# Designing a minibinder against the acyl carrier protein NodF

The site on NodF from Hoeflea marina mixes two kinds of chemistry. Acidic side chains, including those of a helix running through the site, lie right beside exposed aliphatic and aromatic ones. A binder has to cover the nonpolar surface without stranding the neighboring carboxylates, which are costly to strip of water.

Target sequence: MRNQEIFETTRRIIAERAELDPASITHDTALADLDIHSLDLTEIIFDIEESFNIEVELDTVAAWEKLKTVDNIVALVAVLTGKDA

Starting design, a helical minibinder of 90 residues: SLRKLRRMIEEYYAARRKLIAYMERKQEEFIRELREEGEEDEELLNPNSLKGAGAFMEAFLANPETGAYFRENLKRLAEMRRAIREEAAQ

Predicted structure:
């Protein structure tokens, strides 16, 4: 799957949860700056799993804080869909 | 059928919401208990911070009861997504 397609879908998912304009989210956007409740982070992971037909490992869900930027999420999805970042 | 598929999707999101509501209650309990024990680190107590979110998730998953509940629900949600995909392909 193309990284641009992954980014566009990811930004939309995050923007919906954060109630933001998708255009305000960039590759370098820090998740901490979005004021997203921890439970919304879990829901974002579920939305990503659904959108990309992947299963995110429990250890990654537990270590959500280690995914600091939107690009970190894009890289994770790329790996899980068979694309290395 | 489209009606069956719609019901399956509705059931999936209902199950997802139920899991999230359970987690919300447990996070509120976690934060309350930390405050009662004298924790003063406001970032750790803030569920909107990555530090607070991480501390909760670690405790939530390490607790045998809440950890098992979460793992069971992750498995069920994945199974429901698979069933929806299979139904949609017909």

All structures and binding effects here come from computer modelling, and none is measured. Each variant mutates the binder and is compared with the parent sequence, meaning the best design so far.

## 1. Positions 48, 50 and 57

This variant changes N to G at position 48, L to S at position 50 and M to L at position 57. In the parent sequence, loop residue N48 rests on target H37, while in the second helix L50 meets target A32 and M57 grazes target V61 and A62.

The combination is computed to be strongly unfavorable, with no reliable pose. Trimming two contacting side chains may be responsible, but the effects cannot be separated.

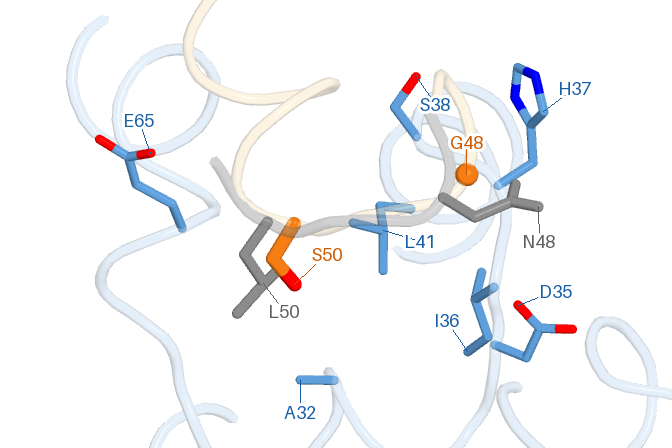
L50S and N48G laid onto the parent pose near target A32 and H37, with old side chains gray, new ones orange and target residues blue. Throughout, dashed lines are the polar contacts of just the one model drawn; some don't hold up in repeat predictions, and the text doesn't count them.

## 2. Positions 13, 16 and 23

The first helix takes Y to H at position 13, R to K at position 16 and M to Q at position 23. Y13 hydrogen-bonds to target E50, and M23 lies against target T42. R16 forms salt bridges with target E43 and D47 and leans on F46, close to the target's own R17.

Again the computed effect is very unfavorable, and the model cannot place the binder confidently. Keeping a positive charge at 16 is not enough to rescue this set.

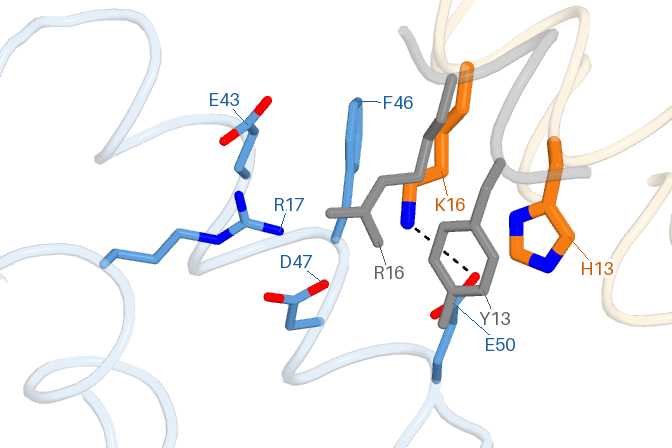
R16K and Y13H with target E43, F46, D47 and E50.

## 3. Position 16

A single mutation, R to F at position 16, replaces the arginine that bridges target E43 and D47.

It is computed to be highly unfavorable, leaving no trustworthy pose. Phenylalanine might suit target F46, but it probably crowds the nearby carboxylates while offering them no partner.

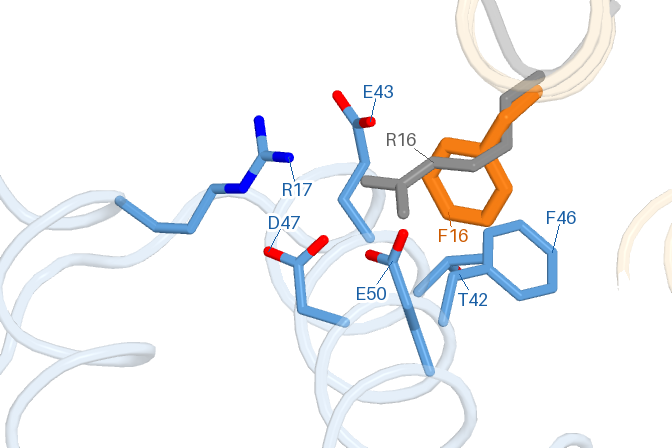
R16F laid onto the parent pose near target E43, F46 and D47.

## 4. Positions 2, 50 and 74

Here the mutations are L to S at position 2, L to M at position 50 and L to R at position 74. L2 has no steady target contact, L50 touches target A32, and L74, in the third helix, sits on target F46.

Together they are computed to be strongly favorable, and this becomes the parent sequence. S2 stays clear of the target and M50 keeps the A32 contact. R74 still covers F46, but adds a salt bridge to target E49 and a hydrogen bond to the backbone of target V56. Arginine's nonpolar stem and charged tip look well matched to this spot, although this variant alone cannot assign the credit.

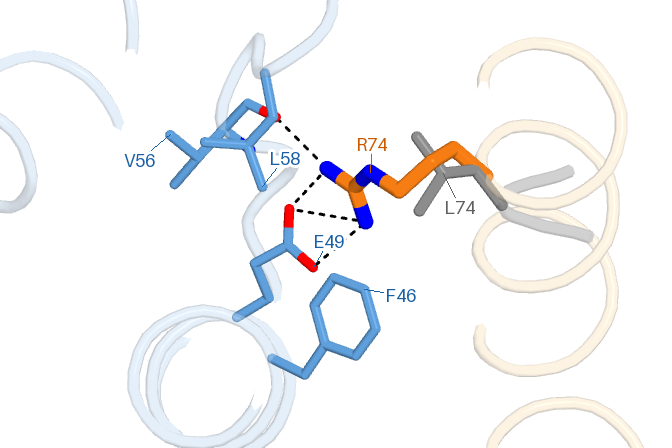
L74R with target F46, E49, V56 and L58.

## 5. Position 24

E to G at position 24 removes a first-helix side chain that lies against target L39.

The mutation is computed to be about neutral and is not kept. Glycine hardly reaches L39, and some contacts rearrange elsewhere, suggesting that the glutamate contributes little.

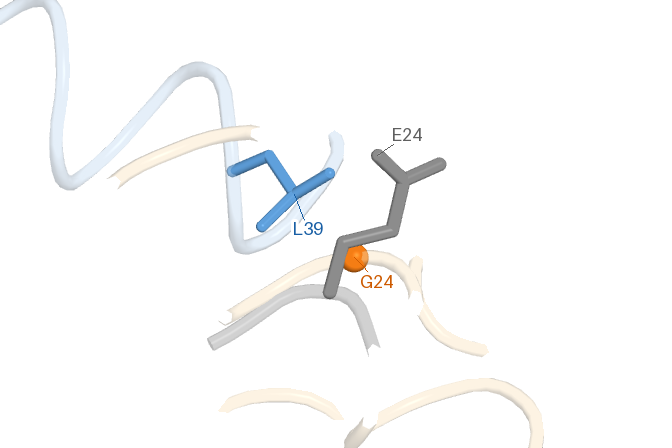
E24G beside target L39.

## 6. Positions 20, 81 and 85

This variant combines I to F at position 20, R to K at position 81 and R to Q at position 85. I20 contacts target T42, E43 and F46. In the third helix, R81 pairs with target E49 and touches E50, while R85 hydrogen-bonds to target N53 and the E50 backbone.

The computed result is unfavorable. F20 keeps the same neighbors, but K81 loses the salt bridge and Q85 retains only the N53 bond. Binder R82 also loses its bridge to target E55. A thinner polar network may explain the decline.

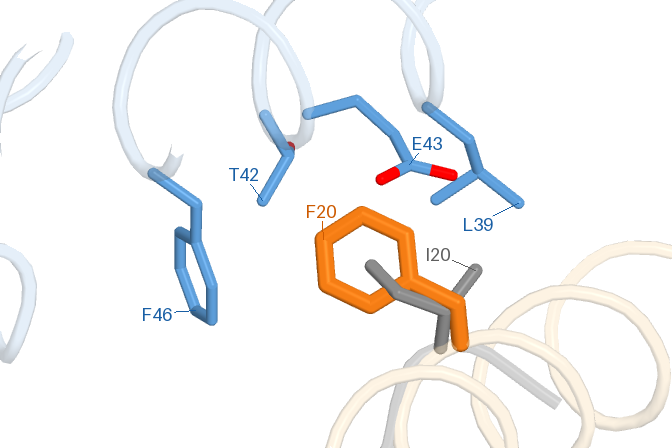
I20F with target L39, T42, E43 and F46.

## 7. Positions 13, 70 and 85

The mutations are Y to W at position 13, F to D at position 70 and R to F at position 85. Y13 and R85 both hydrogen-bond to target E50, R85 also binds target N53, and F70 covers target L58.

This set is computed to be severely unfavorable, and no dependable pose emerges. Placing a carboxylate by a leucine and removing polar partners from E50 are both plausible causes.

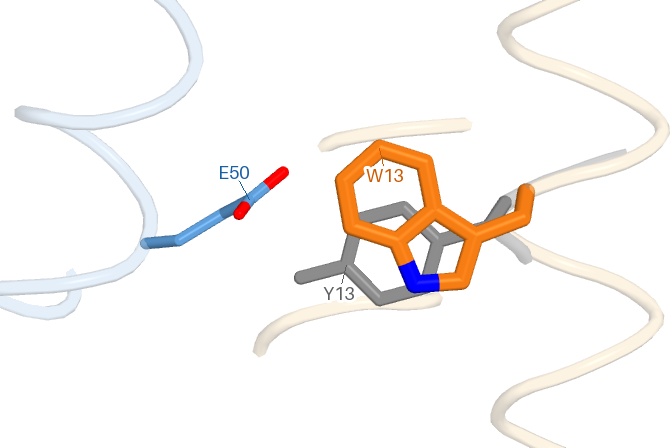
Y13W laid onto the parent pose beside target E50.

## 8. Positions 12, 61 and 81

Y to I at position 12 comes with L to I at position 61 and R to G at position 81. Y12 hydrogen-bonds to target E50, L61 lies along target D59, T60 and V61, and R81 bridges to target E49.

The model computes a strongly unfavorable effect. I12 and G81 make no steady contact, I61 touches target V61 and A62, and binder Y13 lets go of E50 as well. Losing both tyrosine bonds to that glutamate is a likely contributor.

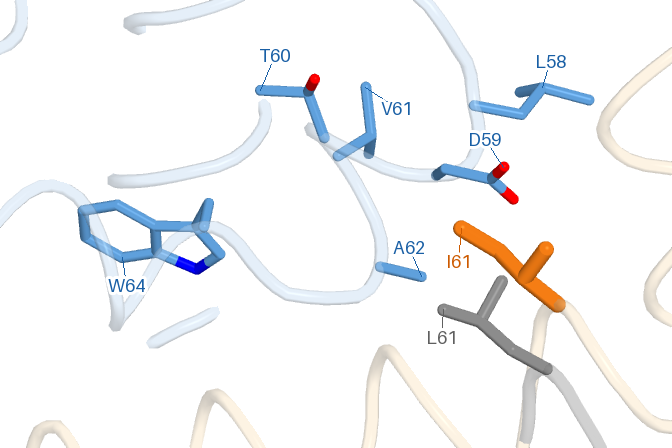
L61I with target D59, T60, V61 and A62.

## 9. Position 16

R to K at position 16 now appears alone. In the current parent sequence, R16 forms salt bridges with target E43, D47 and E50, bonds to the E43 backbone and rests on F46.

Conservative as it looks, the mutation is computed to be very unfavorable. K16 keeps D47, E50 and F46 but loses both links to E43. Its single amino group apparently cannot span the acceptors that a broad guanidinium reaches.

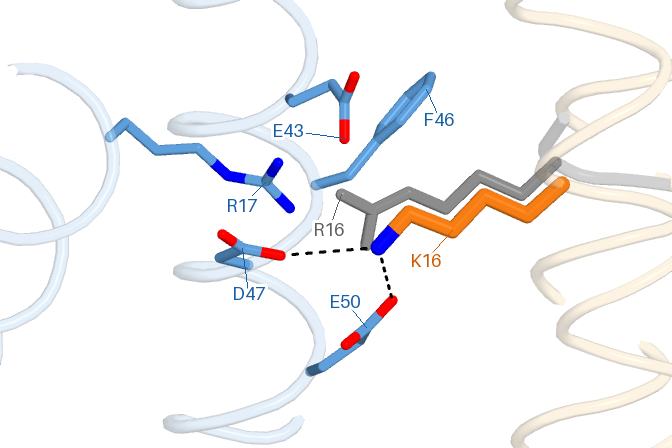
R16K with target E43, F46, D47 and E50.

## 10. Positions 13, 27 and 70

This variant makes Y to Q at position 13, Q to R at position 27 and F to P at position 70. Y13 and Q27 hydrogen-bond to target E50 and S38, respectively, and F70 contacts target L58.

The outcome is computed to be highly unfavorable, without a credible pose. Proline could distort the third helix, though either lost hydrogen bond might also matter.

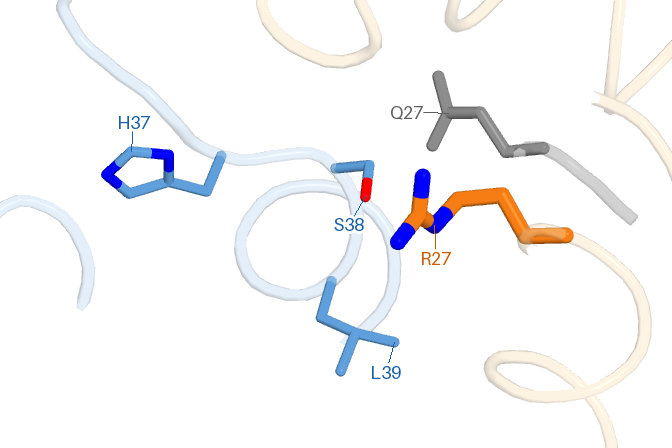
Q27R near target H37, S38 and L39.

## 11. Positions 57, 71 and 81

The changes are M to H at position 57, R to G at position 71 and R to H at position 81. M57 touches target W64, R71 touches target D59, and R81 pairs with target E49.

They are computed to be unfavorable. H57 stays on W64, but G71 loses contact and H81 only rests against target E50. Shedding two arginines opposite an acidic surface may be the cost, along with putting glycine in a helix.

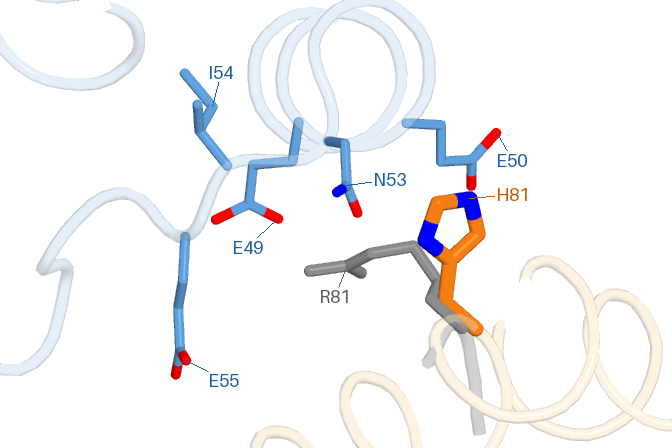
R81H with target E49, E50 and E55.

## 12. Position 74

R to L at position 74 restores the original residue, replacing the arginine that engages target F46, E49 and the V56 backbone.

The reversion is computed to be strongly unfavorable. The pose shifts, and of those three partners L74 keeps only F46. This isolates position 74 and supports the arginine's polar contacts as a major source of the predicted gain in variant 4.

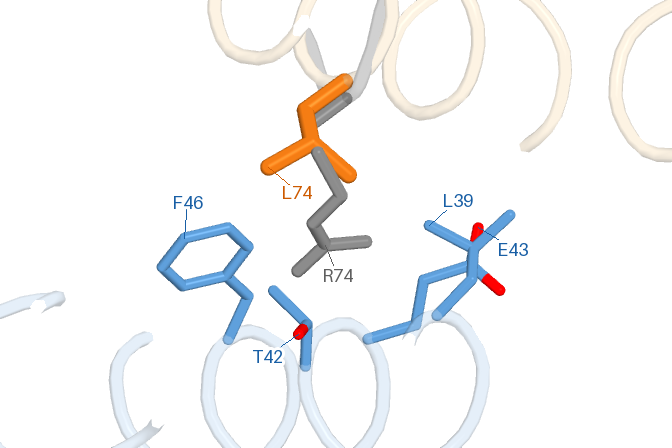
R74L with the parent binder laid onto the new pose, near target L39, T42, E43 and F46.

## 13. Position 24

E to I at position 24 swaps the glutamate lying on target L39 for a branched hydrophobe.

The computed effect is essentially neutral, so the parent sequence stays. I24 also contacts L39, while a few contacts lapse elsewhere, including binder R81's bridge to target E49. With glycine tolerated too, this position seems permissive.

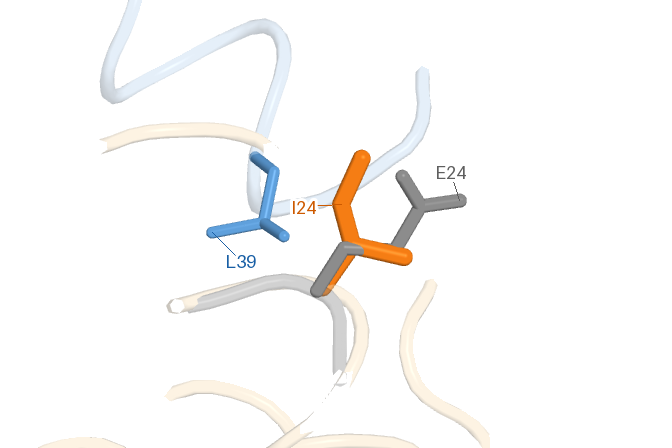
E24I beside target L39.

## 14. Positions 61, 74 and 85

This variant introduces L to E at position 61, R to E at position 74 and R to I at position 85. L61 borders target D59, T60 and V61, R74 pairs with target E49, and R85 bonds to target N53 and the E50 backbone.

The trio is computed to be severely unfavorable, and the binder's placement becomes uncertain. Repulsion is a reasonable guess, since the new glutamates would face target D59 and E49.

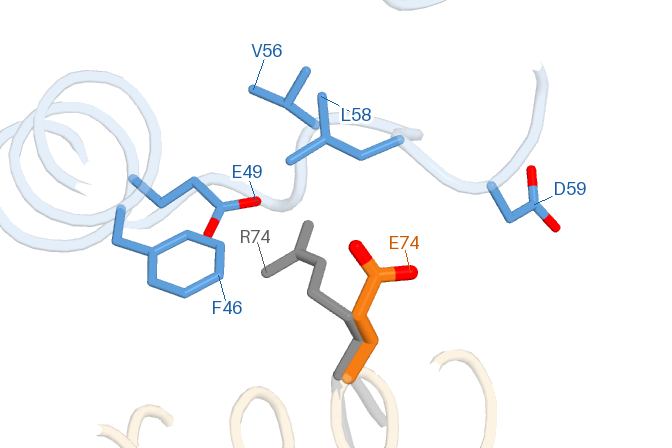
R74E laid onto the parent pose near target F46, E49 and V56.

## 15. Position 16

R to V at position 16 puts a short hydrophobe where arginine contacts target E43, F46, D47 and E50.

This is computed to be unfavorable, though less so than lysine. V16 holds only F46, and binder Y12 loses its bond to E50. No replacement tried reproduces arginine's network, but the contacts do not explain why valine costs less than lysine.

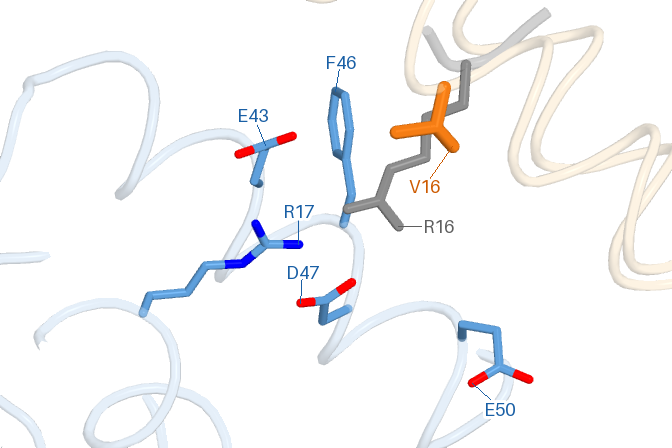
R16V with target E43, F46, D47 and E50.

## 16. Position 81

R to K at position 81, by itself, alters the residue that pairs with target E49 and touches E50.

The model computes little change, and the mutation is not adopted. K81 preserves the salt bridge, so lysine appears adequate here. The decline in variant 6 therefore probably involves its other mutations or their combination.

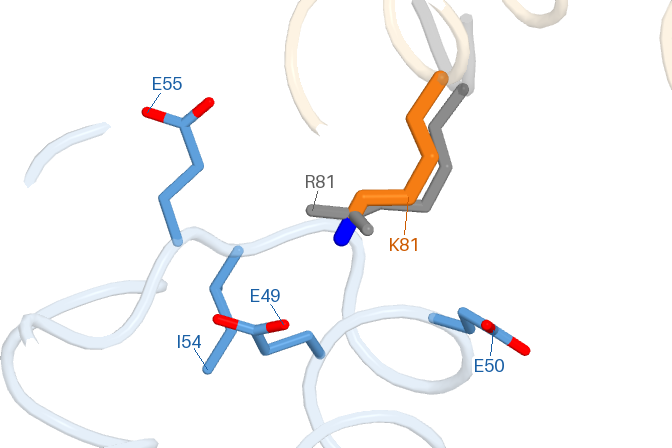
R81K with target E49 and E50.

## 17. Position 54

G to L at position 54 adds a side chain in the second helix, where glycine makes no steady target contact.

The mutation is computed to be favorable and is carried forward. L54 settles against target W64 and E65, probably filling unused space, and leucine also suits a helix better than glycine. The predicted gain comes despite binder N48 leaving target H37 and binder R81 losing its bridge to target E49.

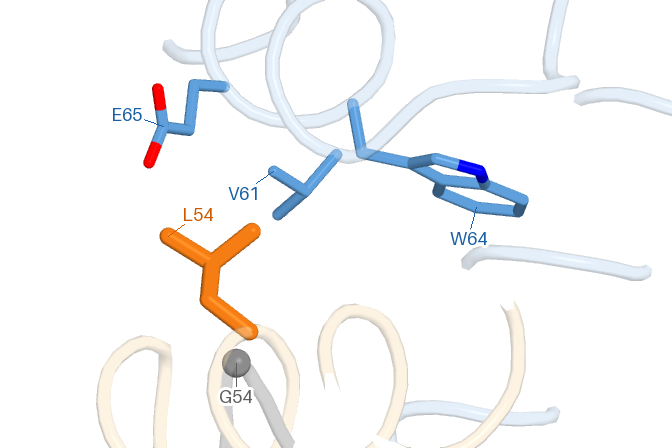
G54L with target V61, W64 and E65.

## What this target wants from a binder

The best design carries L2S, L50M, G54L and L74R. Its modelled interface is confident, and it is predicted to bind far better than the starting design.

Final sequence: SSRKLRRMIEEYYAARRKLIAYMERKQEEFIRELREEGEEDEELLNPNSMKGALAFMEAFLANPETGAYFRENRKRLAEMRRAIREEAAQ

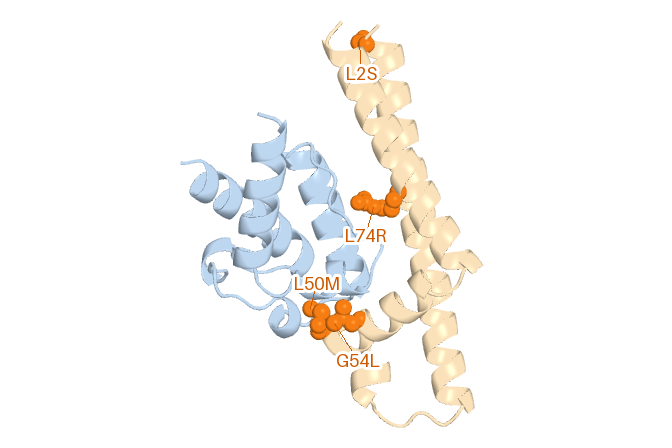
The final complex, with the target pale blue, the binder pale orange and side chains that differ from the start as orange spheres.

Above all, the predictions favor arginine at binder positions 16 and 74. Both lie against target F46 while reaching polar partners: E43, D47 and E50 for R16, and E49 and the V56 backbone for R74. They also favor leucine over glycine at 54, against target W64.

With less certainty, since the evidence comes from combined mutations, they favor keeping binder Y12 and Y13 on target E50, R85 on target N53, and the nonpolar F70 and L61 by the target loop spanning L58 to T60. Position 24 tolerates very different residues, and 81 accepts lysine.

The changes to avoid, by these predictions, are lysine at 16, purely hydrophobic residues at 16 or 74, and probably new acidic side chains facing the target's carboxylates.